User: The target is a 4Fe-4S ferredoxin-type domain-containing protein from Candidatus Lokiarchaeota.

Target sequence: MTIINVMVPFRLIKQIDDYSRIINEILKHDISFNILKFSTSSGGINLLLDVPESKIDTITTSLRKNDIYVNRKGRVLVDEDLCINCGACVSLCPTDALHFRDDDSVQFKEDKCIGCLICIDSCPRGAIEESK

Starting binder: GKESKRKLAEEYAEKAAELLEEGKFTEKSLDEMLDALGISEKYREKFRKFYRLMQKAAKKQKNKKSKIKFYEFVGISLAHMFILALENN

Backbone model:
């Protein structure tokens, strides 16, 4: 199982049957999957999915053909002035994009971030926000 | 007004999510909510199709925690669908 972020832009949800169309894009691959988290942002709806590794390329290709983003790169910014290095975000991060340095400070590695946005609400200082 | 209709749609969608988690939300329950909201009959089959797809997707969830999370997503989707229907009624 592998974790991906699926972001559905709000511009794709104009009519009531668009939700059915989007969900059917996932279901037509006949897979078992887990929805781990979801959130909304100004750009759309983010779904954190746990899918079989053997199906990732098929699902990604199908979703991207329908203008749905499948994202593994960073979608957050960490304000180091607000951060108190408490590690709440580290414990929630599924890919270790947020992790501790040797000096116990929090580090964010954009290349490991899948854009799930789970960490944003974990921060007691509001140090983490969605980027583009 | 428009604001009170949006609030009512959100309340019905929240209730639907709760009932789905309890296994008490049926296609008839959906029909009753559509009637209570005054949503046009022209949208009825689109909502029923959504209900059937969501039940199929719920069966694809691997565990109870994921199924609960999925029904929470269904609630958000229904709220938006109700609002879209009311705006284009």
């Amino acid at each position: 199982m592998t974790i991906i972020n699926v972001m559905v832009p709000f511009r794709l949800i104009k009519q009531i049957d668009d939700y059915s169309r989007i969900i059917n894009e996932i279901l037509k691959h006949d897979i078992s999957f887990n929805i781990l988290k979801f959130s909304t942002s100004s750009g759309g709806i983010n779904l954190l999915l746990d899918v079989p590794e053997s199906k990732i390329d098929t699902i990604t290709t199908s979703l991207r053909k329908n203008d749905i983003y499948v994202n593994r790169k960073g979608r957050v910014l960490v304000d180091e002035d607000l951060c108190i290095n408490c590690g709440a975000c580290v414990s929630l991060c599924p890919t270790d994009a947020l992790h501790f340095r040797d000096d116990d400070s929090v580090q964010f590695k954009e290349d490991k971030c899948i854009g799930c946005l789970i960490c944003i609400d974990s921060c007691p200082r509001g140090a983490i926000e969605e980027s583009k | 007004g428009k604001e009170s209709k949006r609030k009512l749609a959100e309340e019905y969608a929240e209730k639907a999510a709760e009932l789905l988690e309890e296994g008490k939300f049926t296609e008839k329950s959906l029909d009753e909510m559509l009637d209570a909201l005054g949503i046009s009959e022209k949208y009825r089959e689109k909502f029923r199709k959504f209900y059937r797809l969501m039940q199929k997707a719920a069966k694809k969830q691997k565990n109870k925690k994921s199924k609960i999370k999925f029904y929470e997503f269904v609630g958000i989707s229904l709220a938006h669908m109700f609002i879209l229907a009311l705006e284009n009624n």

Expert: Every structure and change in binding described here is predicted, not measured.

User: The first mutant is K69H+E72R. Binder K69 only grazes target residues I35 to F38, and E72 rests on F38. Is it better, worse or the same as the starting design, our reference?

Expert: The same, roughly, in predicted binding, so the reference stays. H69 meets target I35, L36 and K37 and hydrogen-bonds to the L36 backbone, but binder K60 loses its backbone bond to target F33, perhaps offsetting that. R72 still touches F38 despite the reversed charge.

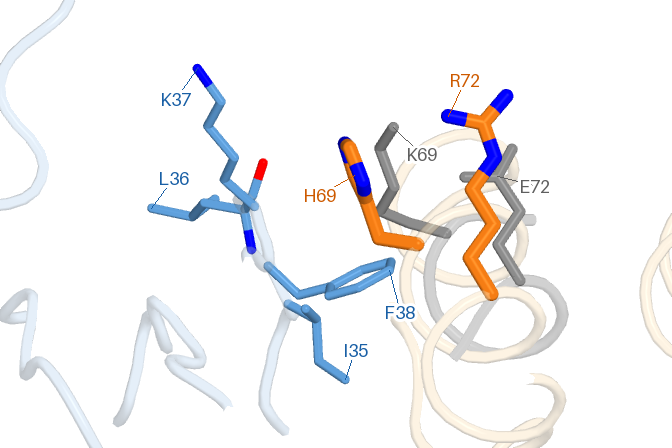
K69H+E72R beside target I35, L36, K37 and F38, with old side chains gray, new ones orange and target residues blue. Only one of the repeated predictions is pictured each time, with dashes for its possible hydrogen bonds; the discussion ignores those that don't recur across predictions.

User: In L84M+E87D, L84 lies against target K14, Q15 and I16, while E87 has no lasting contact. Would this be a stronger or weaker candidate?

Expert: Neither; it is predicted to be about equivalent and is not kept. M84 trades target K14 for Y19, and D87 stays clear of the target. Methionine seems a fair substitute for the similarly hydrophobic leucine.

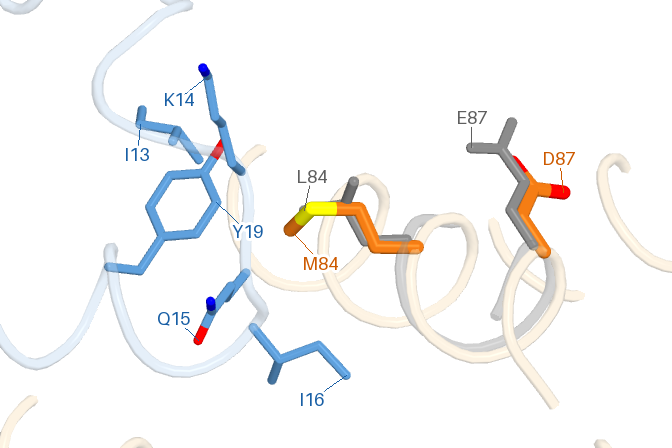
L84M+E87D with target I13, K14, Q15, I16 and Y19.

User: M81F+A85D changes helix 4, where M81 touches target I16 and Y19 and A85 brushes I16. Does it retain, exceed or fall short of the reference's binding?

Expert: It falls far short in the prediction. F81 touches target Q15 and I16 but leaves Y19, D85 makes no stable contact, and binder Y43 loses I16. A rigid ring may fit poorly, or a charge may be unwelcome beside this hydrophobic patch.

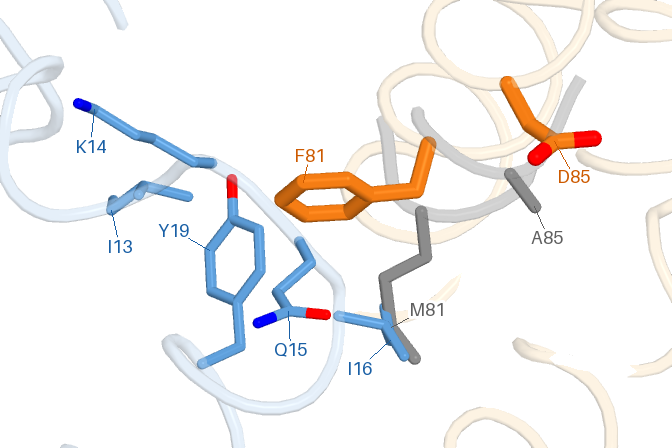
M81F+A85D with target I13, K14, Q15, I16 and Y19.

User: Would you expect Q61R+A85I to loosen the hold? Q61, in the loop between helices 3 and 4, touches target F33 and hydrogen-bonds to the I35 backbone; A85 skims I16.

Expert: Yes, the predicted hold loosens greatly. I85 reaches target I16, and R61 bonds to the F33 backbone instead of I35. Binder K60 loses its own bond to F33, and K56 leaves target L27, suggesting that the end of helix 3 is displaced.

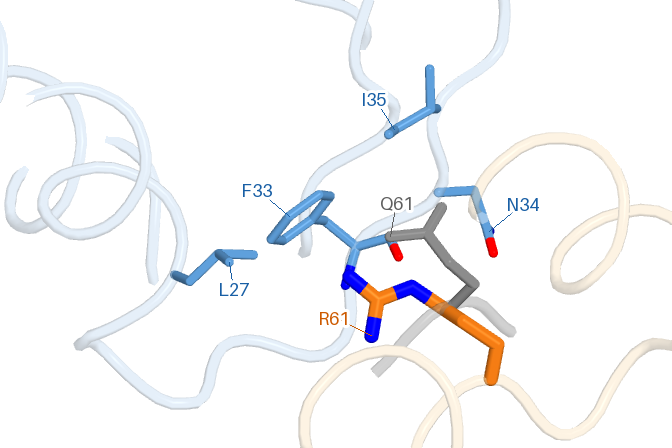
Q61R with target L27, F33, N34 and I35.

User: In N63S+S77A, loop residue N63 hardly reaches target N34, and S77 sits against Y19. Better, worse or the same?

Expert: Better, as modelled, and it becomes the reference. S63 remains marginal and A77 still meets target Y19, while binder F73 gains Y19 and I45. Alanine favors a helix and avoids burying a hydroxyl, which may help, though neither swap is tried alone.

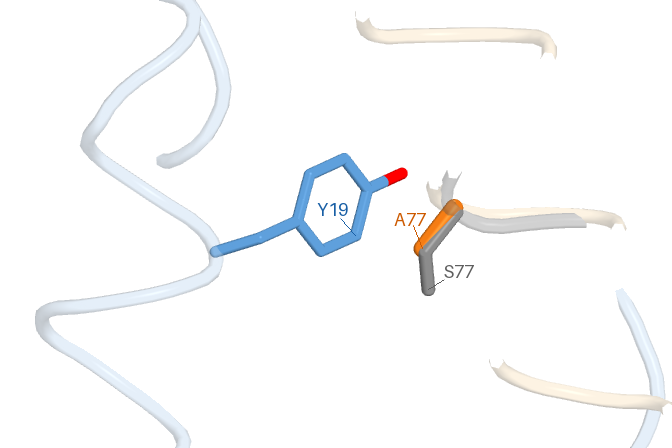
S77A with target Y19.

User: Is L53Q+F70Y a stronger or weaker candidate? L53 contacts target S20, and F70 contacts I35.

Expert: Weaker, the prediction suggests, so it is dropped. Q53 adds a hydrogen bond to target S20, and Y70 keeps I35. The contacts don't explain the decline, though both swaps add polar groups that can be costly to shield from water.

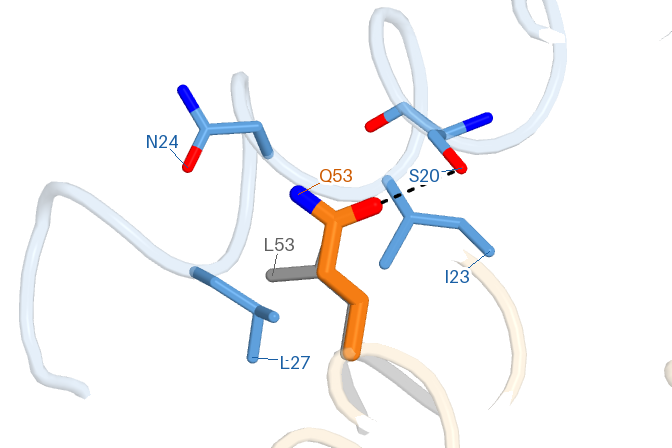
L53Q with target S20, I23, N24 and L27.

User: Next is Q61W+S66F. Q61 touches target F33, S66 hydrogen-bonds to N34, and both bond to the I35 backbone. Does it retain, exceed or fall short?

Expert: It falls short by a wide predicted margin. W61 lies along target I35 to F38, and F66 moves to K37. The polar links vanish, as do backbone bonds from binder K60 and K62 to target F33 and N34. The bulky rings probably push the loop out of register.

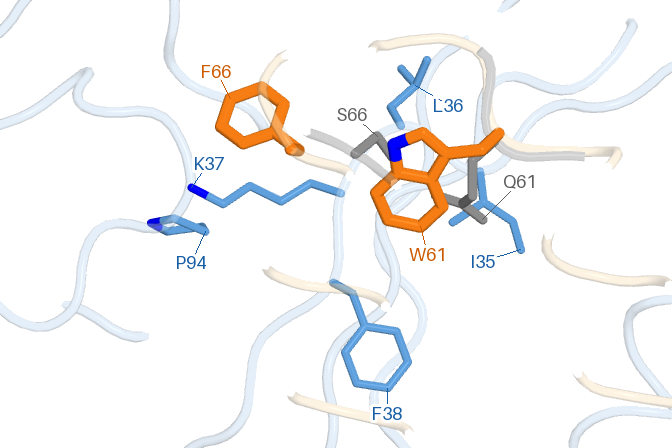
Q61W+S66F with target I35, L36, K37, F38 and P94, the old binder laid onto the new pose.

User: Would A57M+A77L loosen the hold? A57 on helix 3 touches target L27, and A77 touches Y19.

Expert: No, it is predicted to tighten it, making this the new reference. M57 spans target I23, I26, L27 and F33, while L77 stays on Y19. The flexible methionine plausibly fills a hydrophobic hollow that alanine leaves open, although leucine may share the credit.

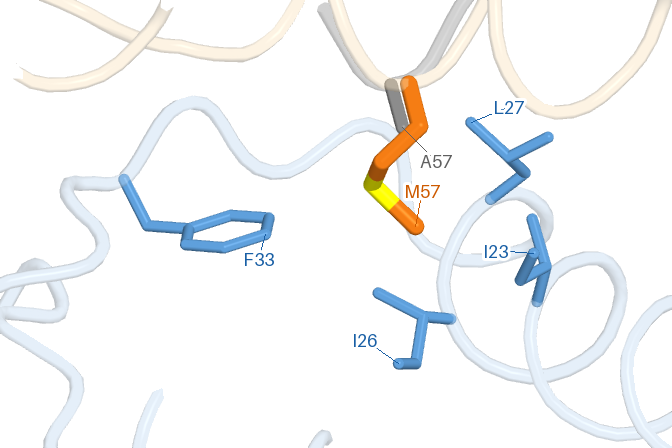
A57M with target I23, I26, L27 and F33.

User: In F73R+L77I, F73 nestles among target F38, I45 and L47, and L77 meets Y19. Better, worse or the same?

Expert: Much worse, by prediction. R73 keeps target F38 and bonds to its backbone but abandons I45 and L47; I77 touches Y19 and F38. Putting a charge into a hydrophobic cluster is the likelier cost, though the branched isoleucine could also strain the helix.

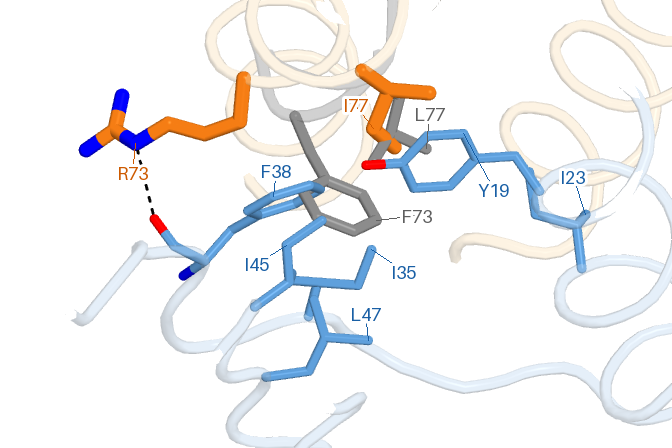
F73R+L77I with target Y19, I23, I35, F38, I45 and L47.

User: Is K60L+M81V stronger or weaker? K60 forms a salt bridge with target D30, touches I31 and bonds backbone to backbone with F33. M81 covers I16 and Y19.

Expert: Weaker, it seems from the model. L60 keeps the backbone bond and meets target L27 and I31, but forfeits the salt bridge. V81 keeps its partners, while binder Y43 loses target I16. The missing charge pair or valine's shorter reach could be responsible.

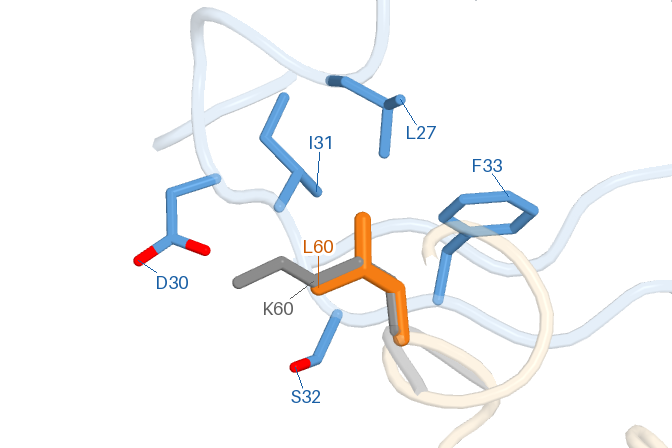
K60L with target L27, D30, I31, S32 and F33.

User: Now K69H+I76M. In this reference K69 touches target I35 and F38, and I76 touches F38. Does it retain, exceed or fall short?

Expert: Its computed binding falls short. H69 shifts to target L36, bonding to its backbone, and M76 extends to T40 and I45. Meanwhile binder F50 loses target Y19 and M57 loses I26, so the gains on helix 4 may come at the expense of helix 3.

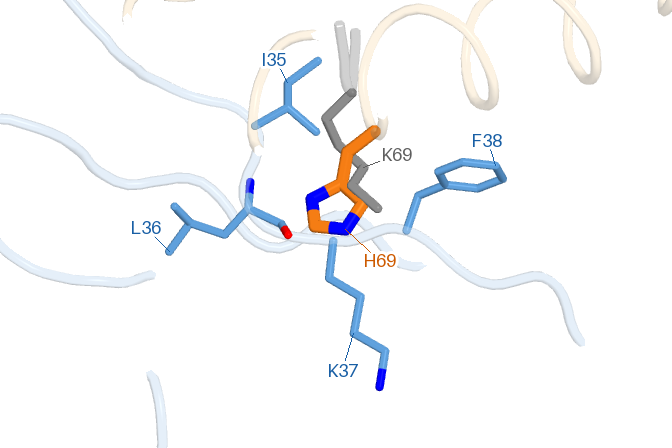
K69H with target I35, L36, K37 and F38.

User: Would Y43M+Q61E loosen the hold? Y43 rests on target I16, and Q61 on F33.

Expert: Yes, it loosens sharply in the model. M43 keeps target I16, but E61 only skims F33 and N34. Binder F50 loses target Y19 and I23, and K56 loses L27. Either swap might unseat helix 3, since they lie near its opposite ends.

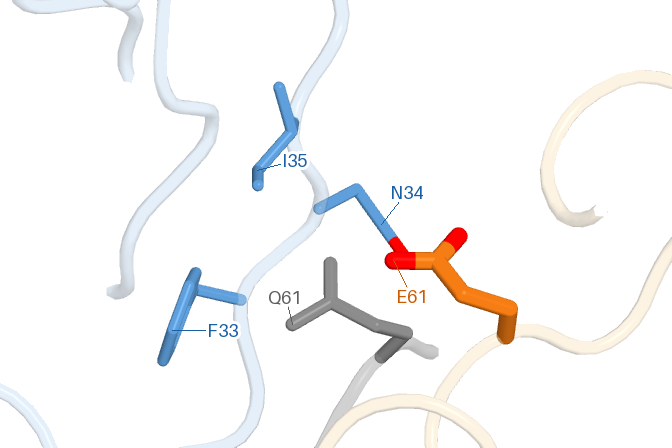
Q61E with target F33, N34 and I35.

User: In F50L+K60A, F50 lies on target Y19 and I23, while K60 engages D30, I31 and the F33 backbone. Better, worse or the same?

Expert: Far worse in predicted binding. L50 scarcely reaches the target, A60 keeps only the backbone bond, and binder M57 loses target I26. Shrinking both side chains probably leaves helix 3 poorly supported.

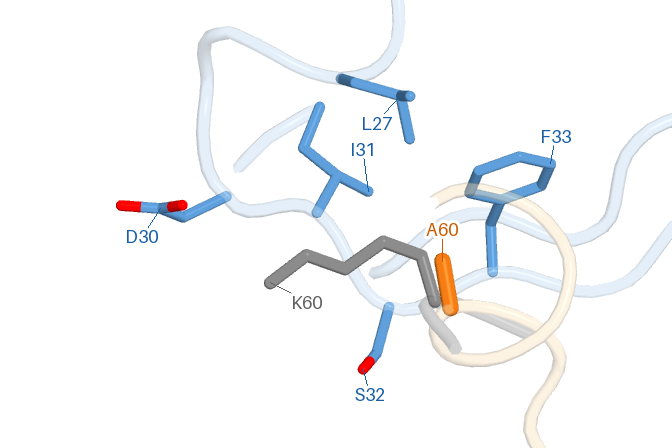
K60A with target L27, D30, I31, S32 and F33.

User: Is L53F+Q61Y stronger or weaker? L53 now touches target S20 and L27, and Q61 touches F33.

Expert: Much weaker, the prediction suggests. The model cannot place this binder reliably, so no contacts can explain the result. Crowding by the larger rings is only a guess.

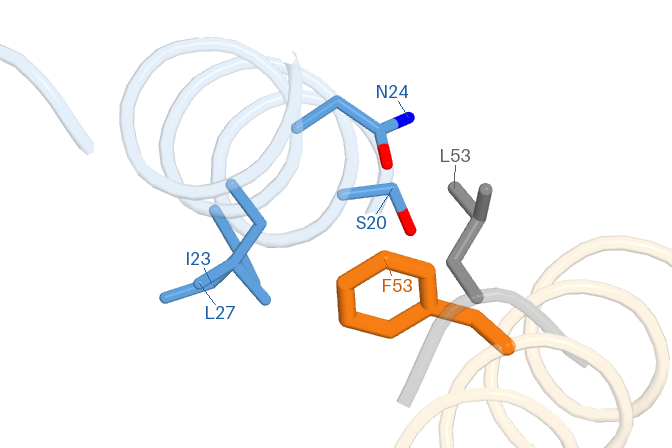
L53F with target S20, I23, N24 and L27.

User: Consider K60V+K62V. K60 engages target D30, I31 and F33; K62 touches M1, S32 and F33, with backbone bonds to F33 and N34. Does it retain, exceed or fall short?

Expert: It roughly retains the predicted binding, and the reference stays. The valines give up target D30, I31 and M1 but preserve the backbone bonds. V60 meets target L27, and binder S63 gains a hydrogen bond to target N34. The salt bridge thus looks dispensable here, which shifts suspicion toward the earlier M81V and F50L swaps.

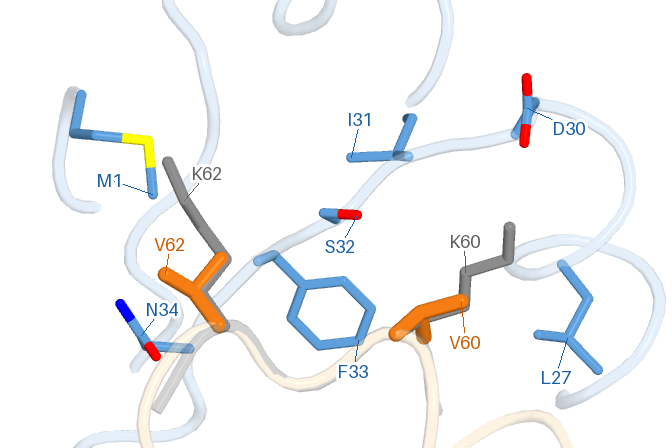
K60V+K62V with target M1, L27, D30, I31, S32, F33 and N34.

User: Would Q61E+M81A loosen the hold? Q61 contacts target F33, and M81 contacts I16 and Y19.

Expert: Yes, it is expected to loosen. E61 again makes only glancing contact, and A81 no longer reaches target Y19. Binder Y43 and K46 lose target I16, and K46 loses its salt bridge to D17. Alanine may be too small to support this patch, though the glutamate could also contribute.

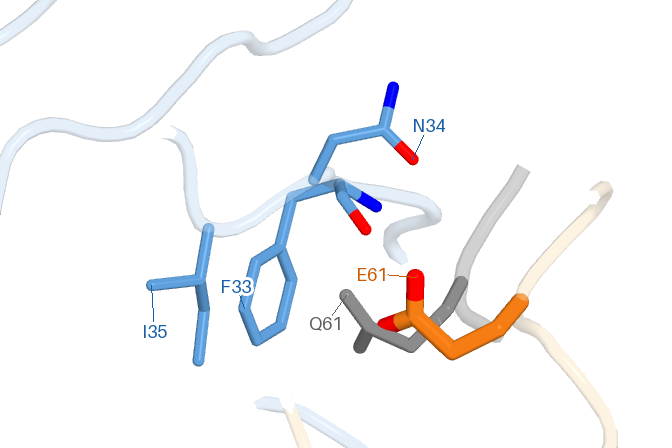
Q61E with target F33, N34 and I35.

User: In K62N+H80I, K62 touches target M1, S32 and F33 and bonds through its backbone to F33 and N34. H80 meets F10, I13 and Y19, hydrogen-bonding to Y19. Better, worse or the same?

Expert: Worse, as computed. N62 keeps those backbone bonds, though binder S63 loses its own to target N34. I80 only brushes target Y19 and I45. Losing the histidine's fit and hydrogen bond seems the likelier cause, since position 62 accepts valine in another mutant.

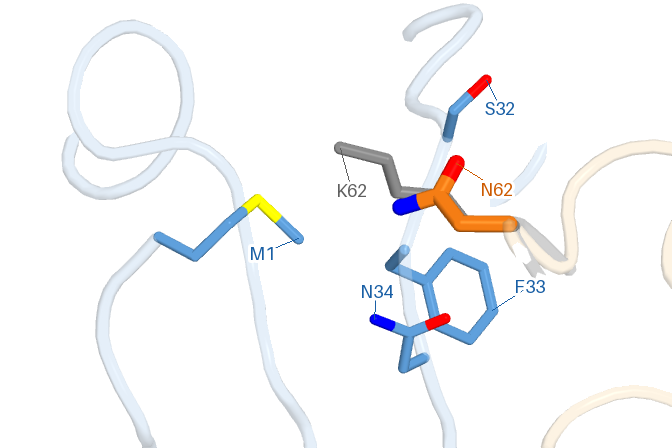
K62N with target M1, S32, F33 and N34.

User: Which design is best overall, and what does this target want?

Expert: The best carries A57M+N63S+S77L relative to the start. It is predicted to bind better, with a confidently modelled interface.

Final binder: GKESKRKLAEEYAEKAAELLEEGKFTEKSLDEMLDALGISEKYREKFRKFYRLMQKMAKKQKSKKSKIKFYEFVGILLAHMFILALENN

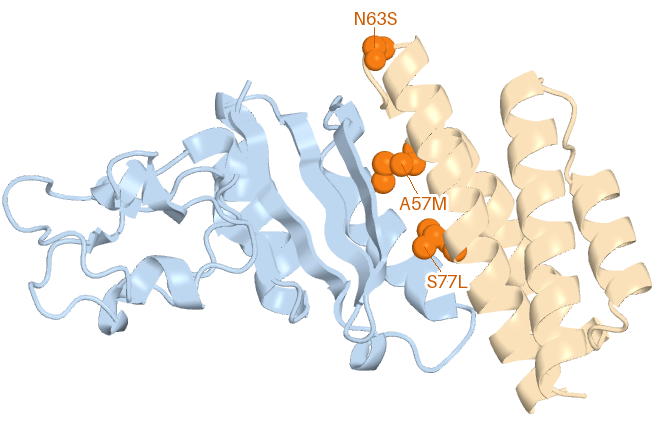
The final complex, target pale blue and binder pale orange, with side chains that differ from the start as orange spheres.

The predictions favor hydrophobic side chains sized to the target's nonpolar surface, though paired swaps leave individual credit uncertain. On binder helix 3, that means F50 against target Y19 and I23, L53 beside S20 and L27, and M57 reaching I23, I26, L27 and F33. On helix 4, it means F73 among target F38, I45 and L47, L77 on Y19, and M81 across I16 and Y19.

They also favor a few precise polar contacts: binder H80 bonding to target Y19, a small S66 bonding to the I35 backbone, and the backbone of binder residues 60 to 63 pairing with target F33 and N34. Side chains at 60 and 62 seem more flexible in identity, whereas every mutant replacing Q61 or M81 fares worse.

The changes to avoid, by these predictions, are bulky rings at binder 61 and 66, charges at 73 or beside target I16, and shorter side chains at 50 and 81. An added hydrogen bond seems to be worth little when it disturbs the surrounding fit.